# Side-chain changes in a nanobody against elongation factor 1-gamma 1

The target is the GST C-terminal domain of probable elongation factor 1-gamma 1 from Arabidopsis thaliana.

Target sequence: SLIEYAQIEQWIDFSSLEIYASILRWFGPRMGFMPYSAPAEEGAISTLKRALDALNTHLTSNTYLVGHSITLADIITVCNLNLGFATVMTKKFTSEFPHVERYFWTVVNQPNFTKVLGDVKQTEAVPPI

Starting nanobody, numbered sequentially rather than by an antibody scheme: EVQLVESGGGLVQPGGSLTLSCAASGSTSTPLPMAWYRQAPGKKRELVAGIFLLGQTLYMDSVKGRFTISRDNAKNSVYLQMNSLRAEDTAVYYCAALLNDGPIAPLYWGQGTLVTVSS

Here is the predicted structure of the unmutated complex.
Amino acid sequence: SLIEYAQIEQWIDFSSLEIYASILRWFGPRMGFMPYSAPAEEGAISTLKRALDALNTHLTSNTYLVGHSITLADIITVCNLNLGFATVMTKKFTSEFPHVERYFWTVVNQPNFTKVLGDVKQTEAVPPI
Amino acid sequence: EVQLVESGGGLVQPGGSLTLSCAASGSTSTPLPMAWYRQAPGKKRELVAGIFLLGQTLYMDSVKGRFTISRDNAKNSVYLQMNSLRAEDTAVYYCAALLNDGPIAPLYWGQGTLVTVSS
């Protein structure tokens, strides 16, 4: 429906602007992609936590972001979360967002995602500077 | 064993073009980002361009508009189209890939390919 298409577009924008961008600002300097700044990193983590809190709240009563099945919103969001889970988002960090954790592992372990992403693992530590 | 194999380096005149290629093999995971770095003599290795799984790109300022990074996820390959080459682009170019196959996703490196821009 038109409402569902609008919701999908909103979630894609949210995922790109709040989740992906924050993860990149956190992990990027630690991998040498950009200069390290402790205040910039603190801001990135704060923005990411607010985004994950909003996502966690939505996922309290929803299996997927829009409707009752996987949409492009979930594909993009899970791929962006995977960047975080693989690099900077340790179990200690993600345990604050249990519905995001459930959602991520539910989606990423489905056969179509495994074909693209392979075996997905969560990082055990934040990379050193 | 994970390996990255670069190709496409060489000697080129200023204003010329080259395409660098790199393939990652030996992993069951698709690389999260793939990137090109370069190191000129006497300088630190620096990021040139990176590309993420969904096609998001990152470029250093001095190459924006001249270089284009692309990837083929089916082949775990990354490409760097270098146009309008300048003498300051002379360096050994290294392919890098972040693979999710250990307790911390390690960054793997190729052996490098030399690009020389000279009259």

All structures and outcomes here come from computational prediction, and none is measured in an assay.

## 1. Gly102Leu

The first step changes Gly102, a binder CDR3 residue that only grazes target Lys121, to leucine. Our model estimates that Gly102Leu greatly diminishes binding, so the starting design remains the incumbent. The variant cannot be placed reliably on the target. Glycine may allow a loop shape that leucine cannot easily adopt.

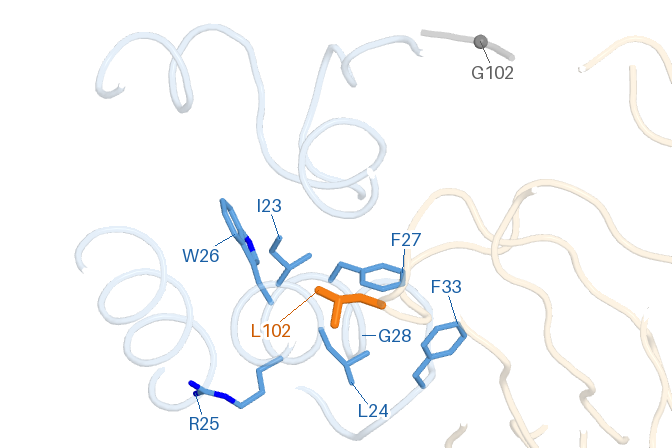
Gly102Leu laid onto the incumbent's pose, with the old residue in gray, the new one in orange and target residues, including Leu24, Phe27 and Phe33, in blue. Here and below, any dashes link polar atoms that lie close in one sampled model; only those that persist from model to model count as bonds in the text.

## 2. Leu53Ile

Binder Leu53, in CDR2, makes marginal contact with target Leu117 and is replaced by its isomer isoleucine. Relative to the incumbent, Leu53Ile makes the predicted interaction stronger, and the change is carried forward.

Ile53 now rests against target Leu117. In CDR1, binder Thr28 gains hydrogen bonding to target Asp119, including a backbone pairing, and binder Thr30 pairs its backbone with that of target Leu117. Binder Tyr37 loses contact with target Phe33. Branching closer to the backbone probably fits Leu117 better and helps seat the neighboring loop.

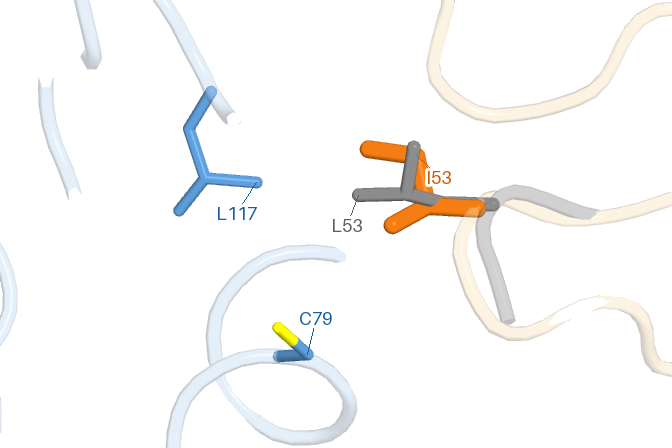
Leu53Ile with target Cys79 and Leu117.

## 3. Asn100Asp

In CDR3, binder Asn100 lies against target Lys121 and hydrogen-bonds to its backbone. Aspartate keeps the shape but adds a negative charge. Versus the incumbent, Asn100Asp is predicted to bind far worse and is dropped.

Asp100 retains those contacts and also meets target Ala86, but binder Leu32 and Leu58 lose their packing against target Ala86 and Leu24, respectively. The local contacts do not explain so large a decline. One possibility is the cost of partly burying a charge.

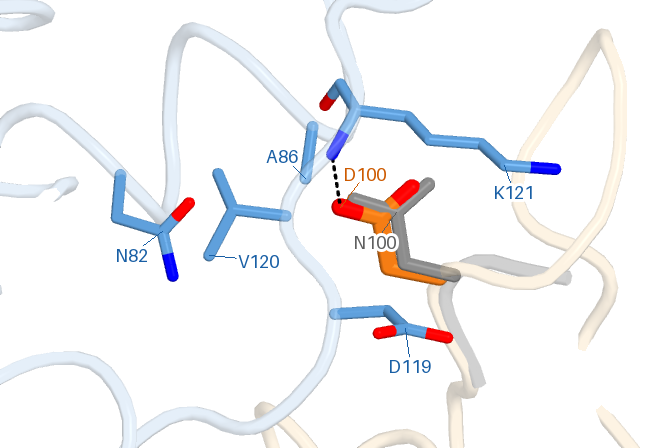
Asn100Asp with target Asn82, Ala86, Asp119, Val120 and Lys121.

## 4. Phe52Met

Binder Phe52, in CDR2, sits among target Tyr20, Leu24, Phe33 and Leu83. If Phe52Met is introduced, the computed verdict for binding is severe impairment, so phenylalanine stays. No dependable bound arrangement emerges. Methionine is also hydrophobic, which suggests that this patch needs the breadth and rigidity of a ring as well as a nonpolar surface.

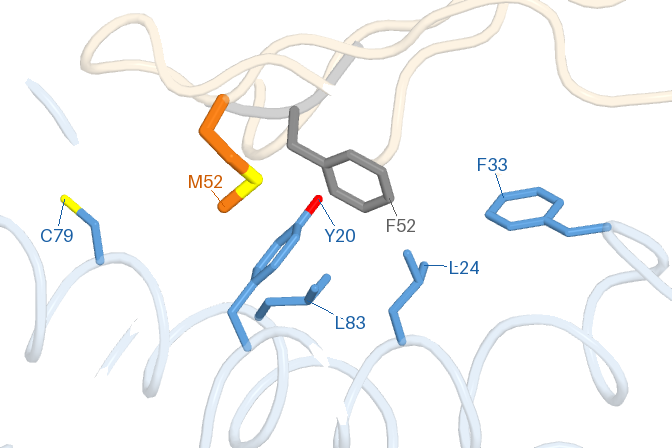
Phe52Met with target Tyr20, Leu24, Phe33, Cys79 and Leu83.

## 5. Ala105Pro

This step puts proline in place of binder Ala105, a CDR3 residue that brushes target Ala86. With Ala105Pro present, the binder's hold is expected to loosen sharply, and the incumbent stands.

Pro105 only skims target Met31, Ala86, Thr87 and Thr123. Binder Leu98 gains contact with target Thr87, but the CDR1 hydrogen bonds acquired in step 2 disappear. Proline restricts the backbone and may shift the binder enough to disturb another loop.

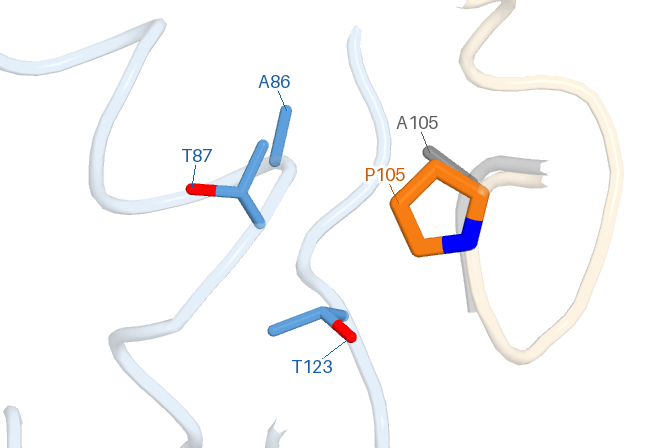
Ala105Pro with target Ala86, Thr87 and Thr123.

## 6. Asn100Glu

Binder Asn100, with its hydrogen bond to the backbone of target Lys121, is changed to the longer, acidic glutamate. Our model estimates that Asn100Glu diminishes binding by a wide margin, and it is not kept. The complex is too uncertain to assign contacts. As with aspartate, a nearby target lysine does not seem to make an acid welcome, perhaps because the hydrogen-bond partner is its backbone and not its charged tip.

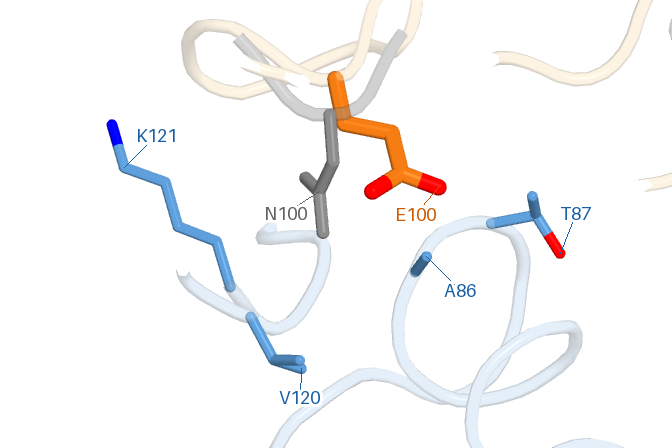
Asn100Glu with target Ala86, Thr87, Val120 and Lys121.

## 7. Asn100Ile

The same binder asparagine, next to target Lys121, now becomes the nonpolar isoleucine. Relative to the incumbent, Asn100Ile makes the modelled interaction much weaker, so Asn100 remains. This variant also lacks a reliable placement. Isoleucine is uncharged, so charge alone cannot account for the results here. Together they suggest a site suited to a short, neutral side chain that can form hydrogen bonds.

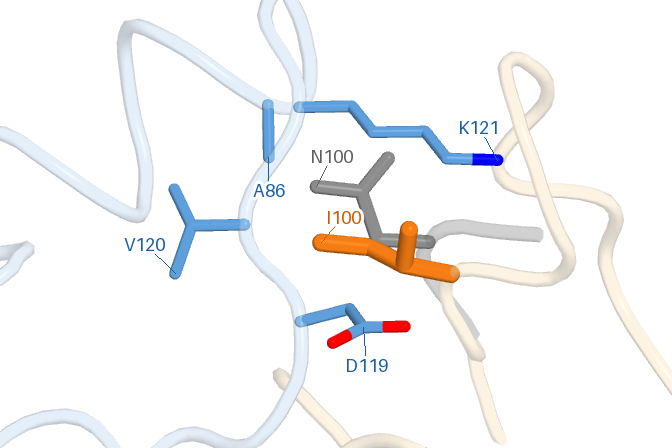
Asn100Ile laid onto the incumbent's pose, with target Ala86, Asp119, Val120 and Lys121.

## 8. Leu32Tyr

Binder Leu32, in CDR1, contacts target Leu83 and Ala86 and is enlarged to tyrosine. Versus the incumbent, Leu32Tyr is predicted to bind much worse and is set aside.

Tyr32 finds no lasting contact with the target. Binder Thr28 loses its backbone pairing with target Asp119, and binder Thr30 loses both pairing and packing with target Leu117, although binder Tyr37 regains target Phe33. The ring is probably too bulky for this helix surface and displaces CDR1.

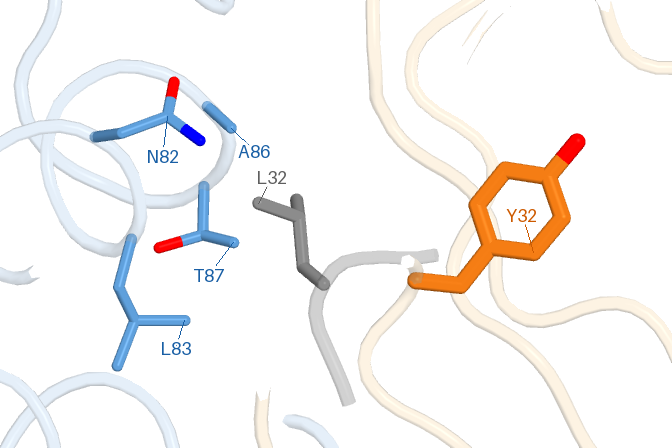
Leu32Tyr with target Asn82, Leu83, Ala86 and Thr87.

## 9. Pro103Tyr

Binder Pro103, in CDR3, leans on target Glu124, and its backbone hydrogen-bonds to target Thr123 and the Glu124 backbone. If Pro103Tyr is introduced, the predicted verdict is a large impairment of binding, and proline is retained. The model settles on no trustworthy complex. Proline likely holds the loop in position for those backbone bonds, which the larger, less constrained tyrosine may not do.

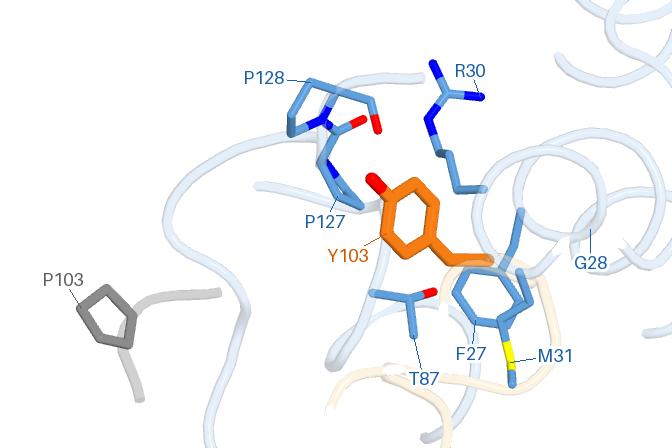
Pro103Tyr laid onto the incumbent's pose, with target residues including Phe27, Met31, Thr87 and Pro127.

## 10. Gln56Glu

In CDR2, binder Gln56 lies against target Tyr20 and hydrogen-bonds to target Asn80. Provided Gln56Glu is present, the binder's hold is expected to loosen, so the incumbent is unchanged.

Glu56 keeps only faint contact with either residue. Binder Leu58 loses target Leu24, while binder Leu98 gains target Thr87. Glutamate matches glutamine in size, but its charged side chain cannot donate a hydrogen bond, which may explain the lost link to Asn80.

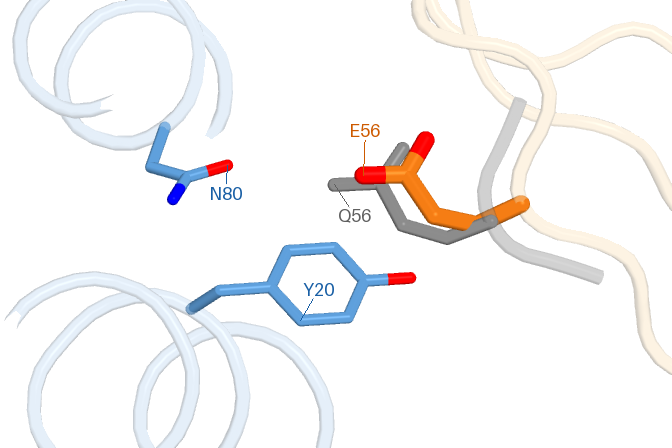
Gln56Glu with target Tyr20 and Asn80.

## 11. Leu58Ile

Binder Leu58, in CDR2, touches target Leu24 and Phe33 and is changed to isoleucine. Our model estimates that Leu58Ile boosts binding, and it joins Leu53Ile in the incumbent. Ile58 has the same partners, so the contacts do not explain the gain. The more restricted side chain may simply fit this hydrophobic surface more closely.

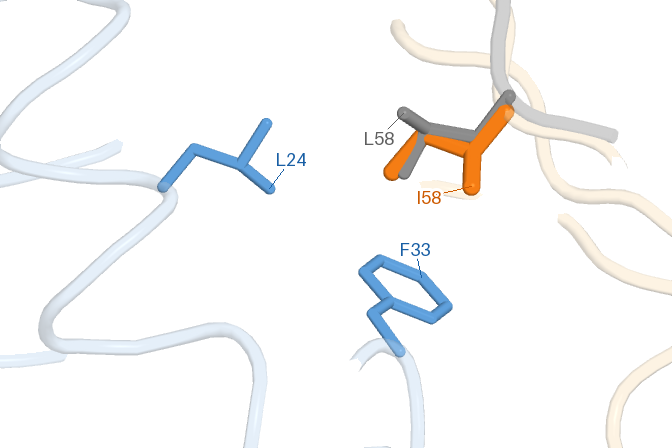
Leu58Ile with target Leu24 and Phe33.

## 12. Phe52Lys

Lysine replaces binder Phe52, whose ring still contacts target Tyr20, Leu24, Phe33 and Leu83. Relative to the incumbent, Phe52Lys makes the computed interaction far weaker and is discarded. The variant's position on the target is unresolved. As with methionine, loss of the ring is a likely cause, and a charge among these nonpolar groups probably adds to the cost.

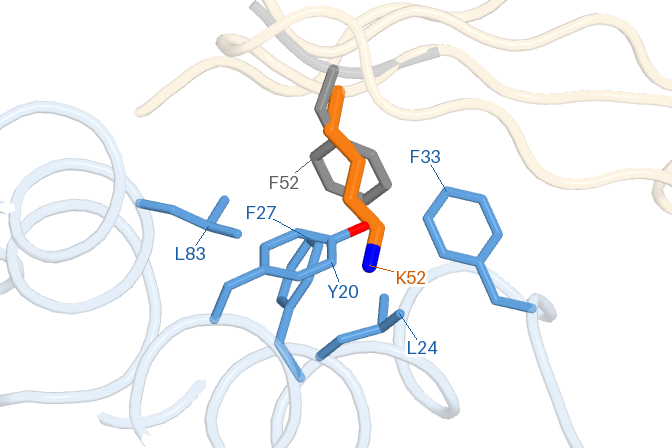
Phe52Lys laid onto the incumbent's pose, with target Tyr20, Leu24, Phe27, Phe33 and Leu83.

## 13. Pro33Val

Binder Pro33, in CDR1, rests on target Met31 and is changed to valine. Versus the incumbent, Pro33Val is predicted to bind better and is carried forward.

Val33 keeps target Met31 and also reaches target Phe33, while binder Leu32 gives up contact with target Leu83. The branched side chain probably covers this hydrophobic target loop more fully, outweighing the neighboring loss.

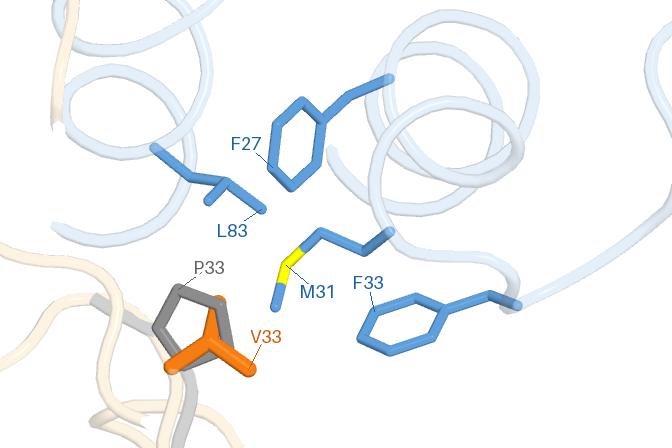
Pro33Val with target Phe27, Met31, Phe33 and Leu83.

## 14. Leu98Phe

Binder Leu98, in CDR3, sits against target Phe27. If Leu98Phe is introduced, the modelled verdict for binding is major impairment, so leucine stays.

Phe98 contacts target Ala86 and Thr87 instead of Phe27, and binder Leu32 loses its own contact with Ala86. The larger ring appears to turn toward a surface that CDR1 already occupies, crowding out existing packing.

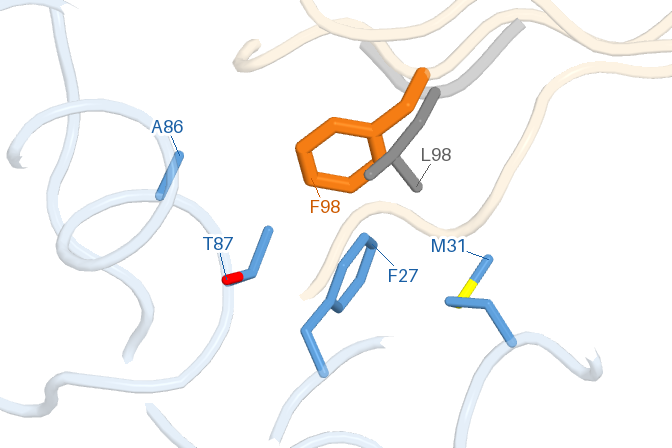
Leu98Phe with target Phe27, Met31, Ala86 and Thr87.

## 15. Asp101Gln

Binder Asp101, in CDR3, has only glancing contact with target Lys121 and is changed to neutral glutamine. With Asp101Gln present, the binder's hold is expected to stay about the same, and the incumbent keeps aspartate. Gln101 touches Lys121 just as lightly, suggesting that the charge at this position contributes little.

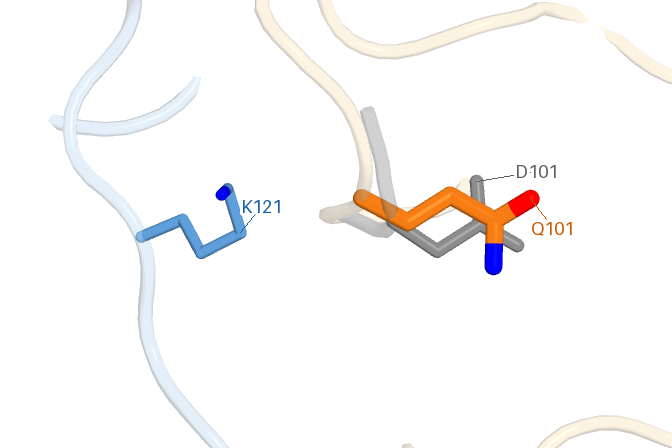
Asp101Gln with target Lys121.

## The best design and what the predictions favor

The best design carries Pro33Val, Leu53Ile and Leu58Ile. It is predicted to bind far better than the starting nanobody, and its interface is modelled with confidence.

Final sequence: EVQLVESGGGLVQPGGSLTLSCAASGSTSTPLVMAWYRQAPGKKRELVAGIFILGQTIYMDSVKGRFTISRDNAKNSVYLQMNSLRAEDTAVYYCAALLNDGPIAPLYWGQGTLVTVSS

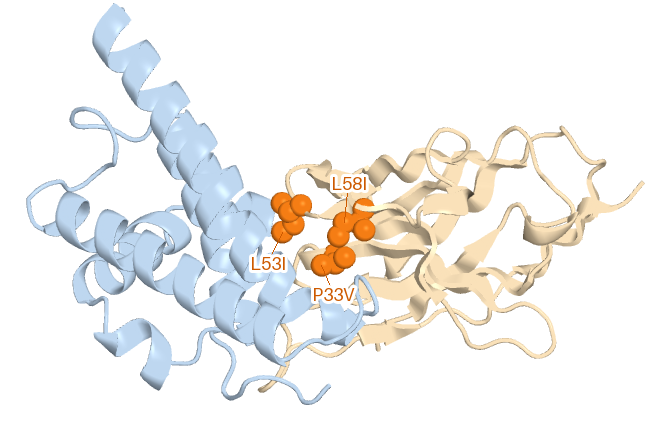
The whole final complex, with the target in pale blue, the binder in pale orange and the side chains that differ from the start as orange spheres.

The predictions favor a hydrophobic center built on an aromatic ring at binder position 52, facing target Tyr20, Leu24, Phe33 and Leu83. Around it they favor compact, beta-branched binder residues: Val33 against target Met31 and Phe33, Ile53 against target Leu117, and Ile58 against target Leu24 and Phe33. Leucine suits binder positions 32 and 98, which meet target Ala86 and Phe27, respectively.

The polar contacts favor neutral amides, with binder Gln56 bonding to target Asn80 and binder Asn100 to the backbone of target Lys121. Backbone pairing also appears important, linking binder Thr30 to target Leu117 and binder Pro103 to target Glu124. Binder Gly102 and Ala105 are best retained despite their slight contact, probably because they support the shape of CDR3, whereas position 101 accepts aspartate or glutamine.

In the binder, the predictions argue against removing the ring at 52, placing aromatic bulk at 32 or 98, introducing acids at 56 or 100, using isoleucine at 100, and making changes likely to reshape CDR3 at 102, 103 or 105.